A phenylalanine on a short helix stands out in this loop-rich site on a histidine phosphatase family protein from an unclassified Nonomuraea. All structures and binding effects here were predicted by a model, so please don't read them as experimental findings.

Target sequence: MVSAGLVERLRRGGHVLYLRHTATEATQDAPTPDLSDAATQRNLSAEGRAQAREIGEAVRRLRIPIGEVLASPYRRTVETAELAFGRARPTRELLNEAYPGTDDDQLAAGLRRLLAGRPGPGVNTVLVSHGFNLAGATGLSSAEGEMFVFSPGSREPVARIGVDDWRSLKE

Starting minibinder, 82 residues: MEYTEEEKRLIEEFEKLLEKHEREVKEEGRREGISDEEALASGFNLIPVIQEFKKLHGLKRVPQFLVNYIRIDLGELYRDLF

Here is the predicted structure of the unmutated complex.
């Protein structure tokens, strides 16, 4: 359950919003996925694309200000960002820990720095990434499409918004 | 997929850690009056298993052959994380 006053806080800005990509097909990434070739990756399902659009529509309806949108370079995370917020800056610090050659401690430290960052005046920063990334940096598990709200100086999220919770959030 | 003998040994260790986690999730569910199926659906995942495996072997990441094993043989759990 999402607490009262969350929308008002999000409207003021100053949060880093971590979003796990939305629902995906049952297919698998290739053993060595090519970040430039969607055919080698597990992609969003029709349901996942609808979820991403619904998140974006809710964010606009609630007048939640969004600044930068950073996304893991995988198609599923970039597409989630684009469908929800209309933009994505591919960001290798947000790579999936299964991607060959990554260092899990470096990815976790990088994500902790991004989560502790300060958004621009009056906006929120969005980070779109994977489940293992959040677990590595914070110890938290996530569902596909779940959003975590982080405030500056806090180790814990101040809110978690499930993919189905957006419909119930009101001005 | 063909694995070296060392890789087979490490996969077996990982499987034992996974079985241990499965038992722990079921045991916790039984103490709460939840069926095994329900407990596994809500509490069983690869995160603690991967983290324990890395700690036991002093690793900075899961070896790529094991990521491939998880992808091929544990696909549903792979998709839950990655």

At the start, binder Ile47, Ile50, Leu81 and Phe82 surrounded that phenylalanine, target Phe132. The binder's C-terminal backbone hydrogen-bonded to target residues including Arg20 and Arg76, while binder Arg61 reached the backbone of target Glu97, Tyr99 and Thr102. Each trial made its swaps in the current lead, meaning the best binder so far.

Trial 1, p.Val62Lys/p.Gln64Phe, replaced a loop valine that grazed target Asp104 and a helix 4 glutamine resting on target Pro100. Set against the starting design, the variant was a far weaker predicted binder. No reliable pose emerged, so the contacts could not explain why.

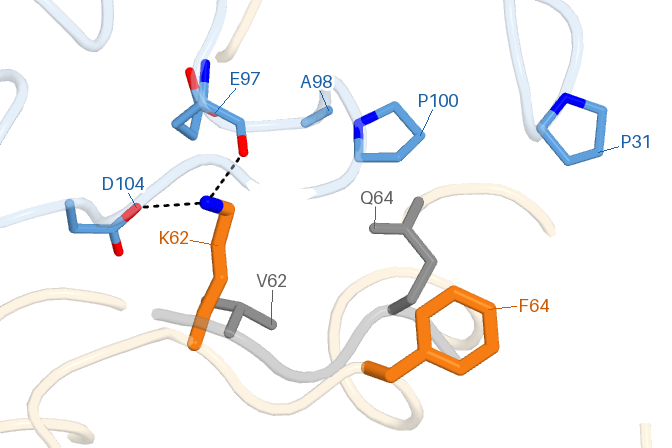
Swaps p.Val62Lys/p.Gln64Phe, with old side chains gray, new ones orange, and target Pro31, Glu97, Ala98, Pro100 and Asp104 blue. The close-ups each come from a single predicted structure, whose polar contacts are dashed; a bond that most other predictions lack is treated as absent in the text.

Trial 2 was p.Lys60Met/p.Phe82Met. The loop lysine touched target Asp103 and bonded backbone to backbone with Asp104. The terminal phenylalanine lay against target Asn96, Ala98 and Phe132, its backbone bonding to Arg76, Asn96 and His130. Predicted affinity fell sharply, and the binder could not be placed with confidence. Losing a positive charge beside aspartates, or a ring beside target Phe132, could have been responsible.

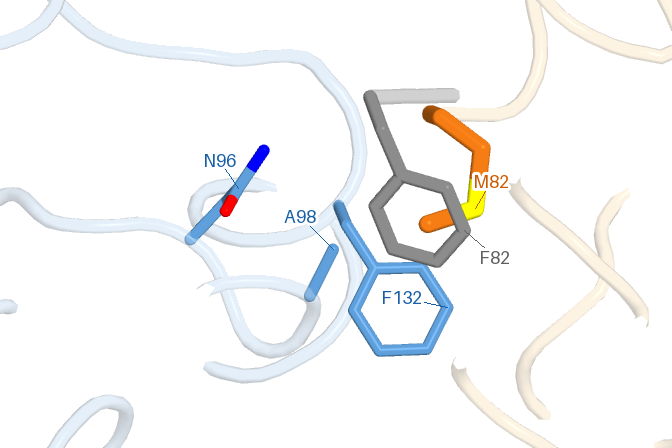
Swap p.Phe82Met beside target Asn96, Ala98 and Phe132.

Trial 3, p.Ile47Asn/p.Tyr78Leu, changed a helix 3 isoleucine touching target Phe132 and Ala135, and a helix 5 tyrosine hydrogen-bonded to target Asp29. Modelled binding came out far weaker than for the current lead, with no trustworthy pose. Asparagine probably suited the greasy patch poorly, and leucine had no hydroxyl to offer the aspartate.

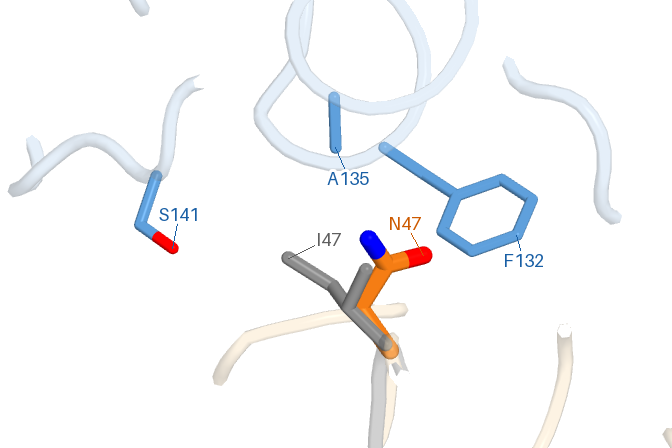
Swap p.Ile47Asn, laid onto the earlier pose, with target Phe132, Ala135 and Ser141.

Trial 4, p.Lys60Leu/p.Asn68Gly, removed the lysine beside target Asp103 and Asp104, plus a helix 4 asparagine that brushed target Pro31. The prediction was that, if tested, it would finish far behind the current lead, still the starting design. Its placement was uncertain. Lost charge was again a suspect, although glycine could also have loosened the helix.

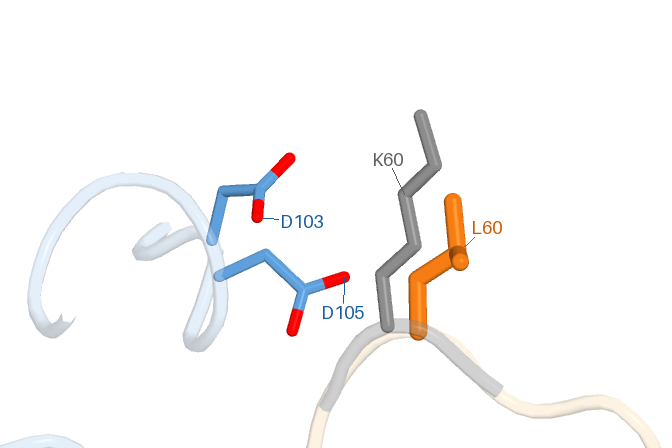
Swap p.Lys60Leu, laid onto the earlier pose, with target Asp103 and Asp105.

Trial 5, p.Gly75Pro/p.Leu81Phe, altered helix 5. The glycine only skimmed target Gln28, while the leucine leaned on target Phe132 and made backbone hydrogen bonds with it and Gly131. The pair left the design a stronger predicted binder, and it became the current lead. Binder Pro75 still hardly met the target, Phe81 kept its target Phe132 contacts but lost the Gly131 bond, and binder Val62 gained a backbone bond to target Asp104. Proline may have stiffened the approach to the C-terminus, but neither swap was isolated.

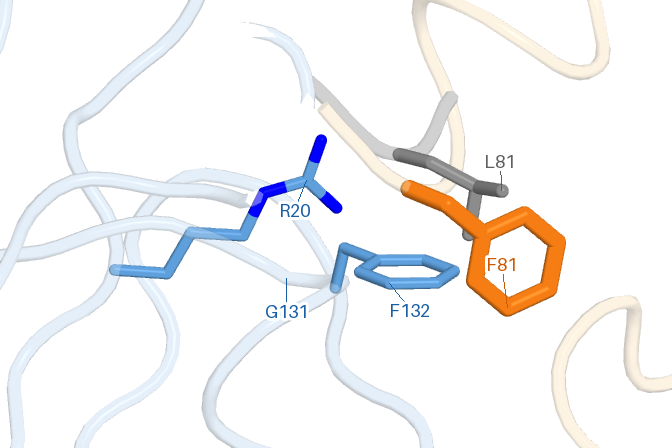
Swap p.Leu81Phe beside target Arg20, Gly131 and Phe132.

Trial 6 was p.Arg71Asn/p.Arg79Gln. The first arginine, in helix 4, contacted target Gln28, Asp29 and Pro31; the second, in helix 5, bonded through its backbone to target Arg20. In silico, the swaps lowered affinity. The pose moved, putting binder Asn71 against target Arg42 and leaving binder Gln79 without a stable partner. Binder Ile47 left target Phe132, and binder Arg61 let go of target Glu97 and Tyr99. The long arginines may have helped hold the binder in register.

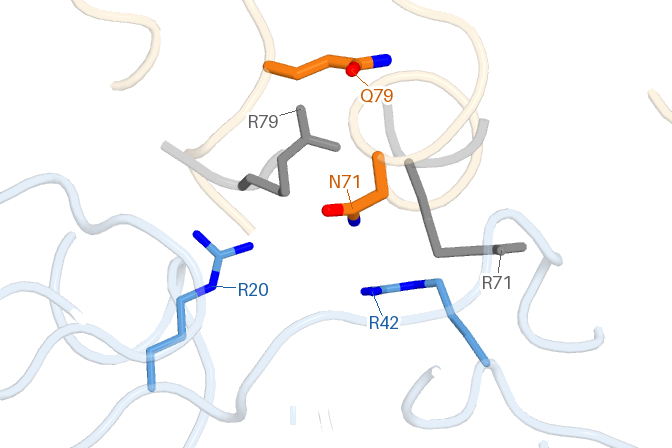
Swaps p.Arg71Asn/p.Arg79Gln with target Arg20 and Arg42, the old binder laid onto the new pose.

Trial 7, p.Ile47Phe/p.Phe81Leu, enlarged the isoleucine on target Phe132 and Ala135, and returned binder position 81, also on target Phe132, to leucine. Against the current lead, this variant was a far stronger predicted binder and took its place, keeping Pro75. Binder Phe47 covered target Gly136 as well as Phe132 and Ala135, and binder Leu81 recovered the backbone bond to target Gly131. A broad ring plausibly fitted well over the small alanine and glycine, though the restored leucine may have shared the credit.

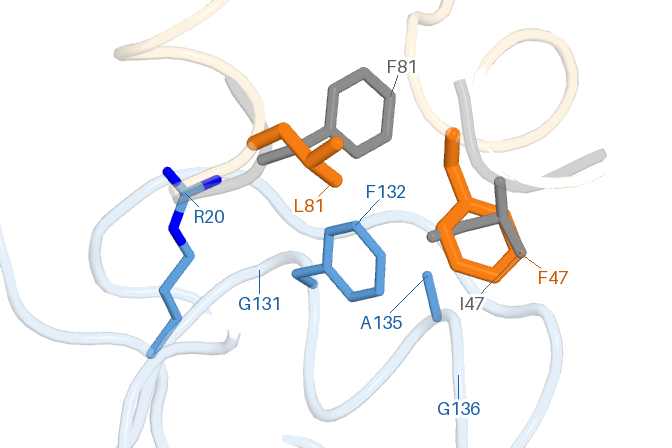
Swaps p.Ile47Phe/p.Phe81Leu with target Arg20, Gly131, Phe132, Ala135 and Gly136.

Trial 8, p.Leu40Lys/p.Asp80Gln, changed a helix 2 leucine with no lasting target contact and a helix 5 aspartate whose backbone bonded to target Arg20. Predicted affinity was roughly maintained, and the current lead stayed. Binder Lys40 found no partner and Gln80 kept the bond, presumably because a backbone interaction did not need the acidic side chain.

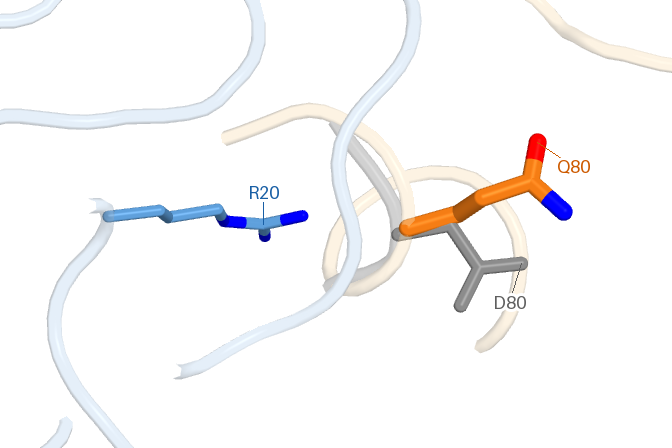
Swap p.Asp80Gln beside target Arg20.

Trial 9 was p.Ser35Pro/p.Gln64Arg. The loop serine had no regular target partner, while the glutamine touched target Pro100 and by now bonded to the backbone of Ala98. Computed binding came out weaker than for the current lead. Binder Arg64 kept both contacts and Arg79 gained target Ala26, but binder Arg61 lost its bonds to target Glu97 and Tyr99. A longer, charged side chain may have fitted this spot less well.

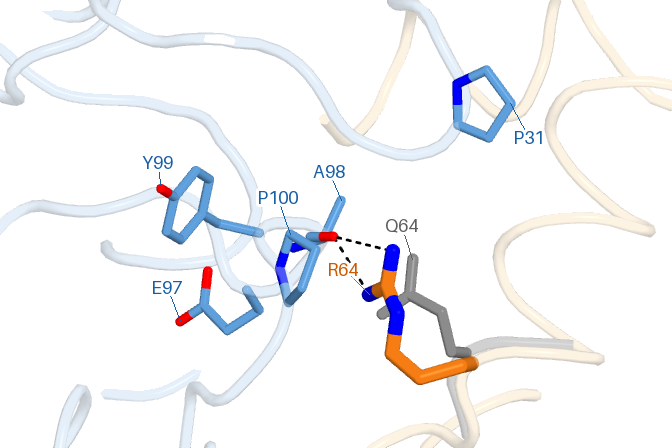
Swap p.Gln64Arg with target Pro31, Glu97, Ala98, Tyr99 and Pro100.

Trial 10, p.Glu38Asp/p.Gln64Arg, changed that same glutamine and a helix 2 glutamate outside the interface. If tested, it was expected to finish behind the current lead. Binder Arg64 added a bond to the backbone of target Pro31, but binder Arg61 again released target Glu97 and Tyr99, and binder Lys54 stopped packing against target Asp104. The extra bond apparently did not cover the cost.

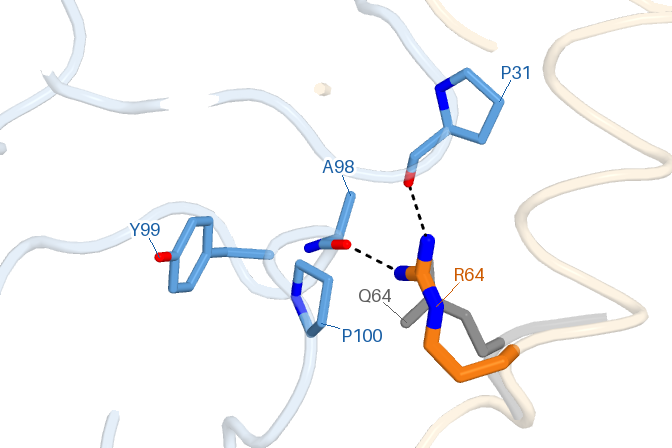
Swap p.Gln64Arg with target Pro31, Ala98, Tyr99 and Pro100.

Trial 11, p.Val62Ile/p.Gln64Arg, replaced the valine whose backbone bonded to target Asp104, along with the glutamine at target Ala98 and Pro100. This left the design a weaker predicted binder. Binder Ile62 traded its bond for packing against target Glu97, and binder Arg64 again reached target Pro31. Binder Arg61 kept its bonds this time, so their loss could not explain every setback involving Arg64.

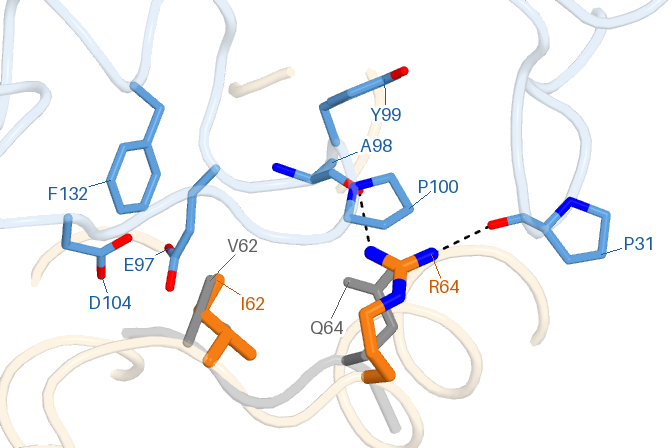
Swaps p.Val62Ile/p.Gln64Arg with target residues including Pro31, Glu97, Ala98, Pro100 and Asp104.

Trial 12, p.Glu28Arg/p.Gln64Arg, paired the same glutamine swap with a charge reversal at a helix 1 position that made no consistent contact. In silico, affinity dropped. The binder shifted, its Arg64 forming a salt bridge with target Asp29 and a hydrogen bond to target Tyr74, while its Arg61 lost bonds to target Glu97, Tyr99 and Thr102. Arginine at 64 had now fared worse with four different partners, making it the likely culprit, though it was never tried alone.

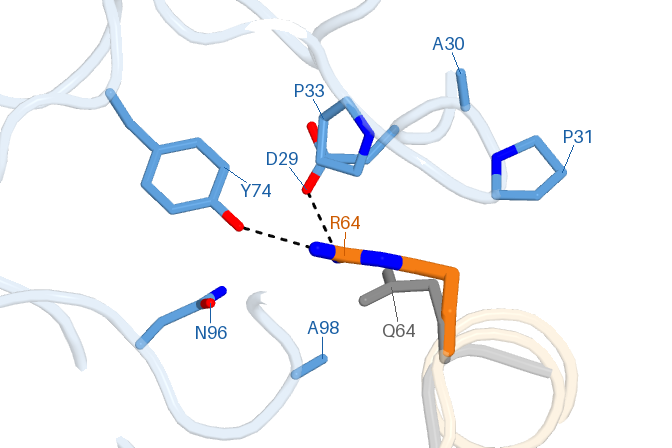
Swap p.Gln64Arg with target residues including Asp29, Pro31 and Tyr74, the old binder laid onto the new pose.

Trial 13, p.Gln64Leu/p.Arg71Ile, replaced the glutamine at target Ala98 and Pro100 and the arginine lying along target Gln28, Asp29 and Pro31. Set against the current lead, the variant was a far weaker predicted binder. In an altered pose, binder Leu64 touched target Asp29, Pro31 and Ala98, and binder Ile71 met target Ala26 and Arg42. Neither made a hydrogen bond, and binder Arg61 lost its hold on the target backbone. Nonpolar packing seemed a poor substitute along these loops.

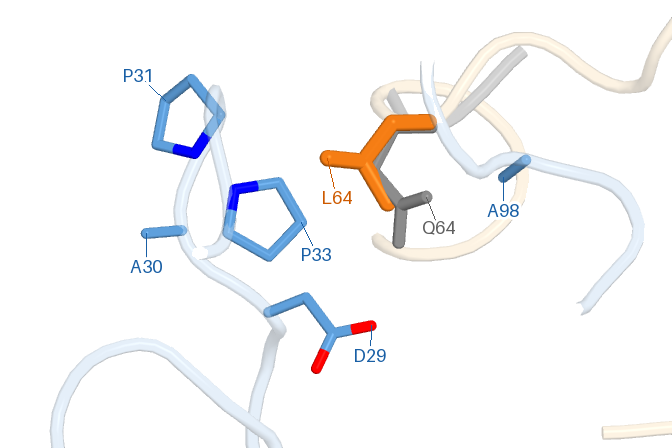
Swap p.Gln64Leu with target residues including Asp29, Pro31 and Ala98, the old binder laid onto the new pose.

Trial 14, p.Val62Ile/p.Asn68Met, changed the valine bonded to target Asp104 and the asparagine just reaching target Pro31. Predicted affinity decreased. Binder Ile62 switched to target Glu97, and binder Met68 settled on target Pro31, while binder Arg71 lost that proline and its bond to target Gln28. Methionine may have displaced the arginine, and both variants with Ile62 had given up that position's bond to target Asp104.

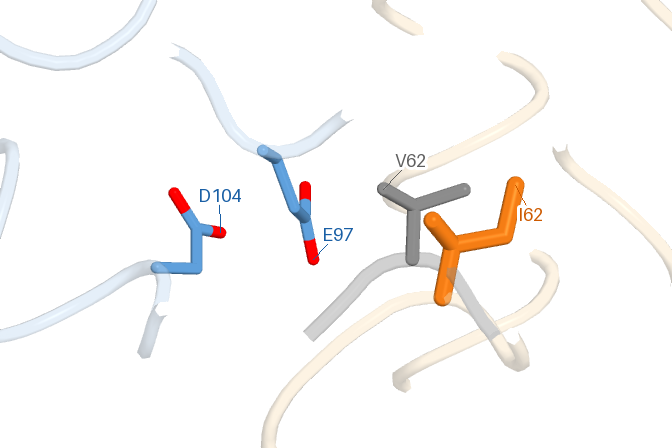
Swap p.Val62Ile beside target Glu97 and Asp104.

Trial 15, p.Val62Asp/p.Tyr78Trp, replaced the same valine and the tyrosine bonded to target Asp29. Modelled binding came out far weaker than for the current lead. Binder Asp62 made a backbone bond to target Glu97 but brought two negative charges together. Binder Trp78 lay against target Gln28 and Ala98 without the Asp29 bond, and binder Gln64 lost its bond to target Ala98. Repulsion and lost hydrogen bonds could both have contributed.

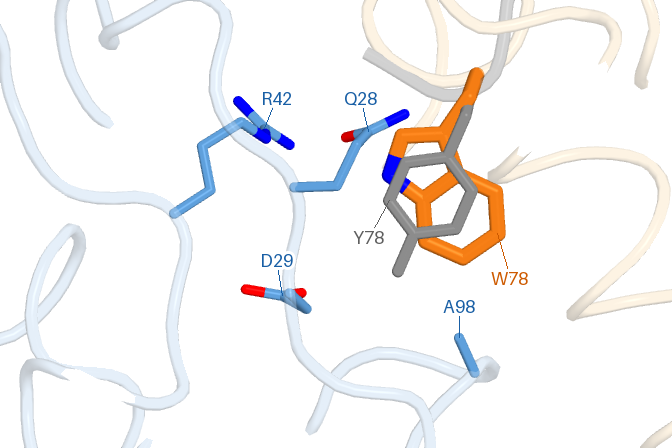
Swap p.Tyr78Trp with target Gln28, Asp29, Arg42 and Ala98.

The best design overall came from trial 7 and differed from the start only by p.Ile47Phe/p.Gly75Pro. It had a confidently modelled interface and was predicted to bind far better than the starting design.

Final sequence: MEYTEEEKRLIEEFEKLLEKHEREVKEEGRREGISDEEALASGFNLFPVIQEFKKLHGLKRVPQFLVNYIRIDLPELYRDLF

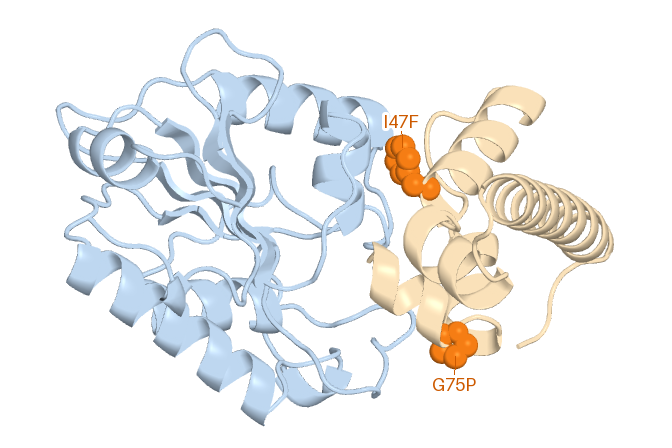
The final complex, with the target pale blue, the binder pale orange and the side chains from p.Ile47Phe/p.Gly75Pro as orange spheres.

For your own designs, the predictions favored a hydrophobic cluster around target Phe132, built from binder Phe47, Ile50, Leu81 and Phe82, with Val67 on target Ala98 and proline at binder position 75. Binder residues 79 to 82 hydrogen-bonded through their backbone, and position 80 tolerated glutamine.

Along the target's loops, they favored keeping the binder's polar side chains: Lys54 and Lys60 near target Asp104, Arg61 and Gln64 bonding to the target backbone, Arg71 along target Gln28 to Pro31, and Tyr78 at target Asp29. Valine remained the preferred residue at binder position 62.

They argued against an acid next to target Glu97, arginine or hydrophobic residues at binder position 64, shortening binder Arg71, and a small polar residue at binder position 47. Since swaps always came in pairs, each of these preferences was an inference, but new contacts repeatedly failed to improve predicted binding when established ones were lost.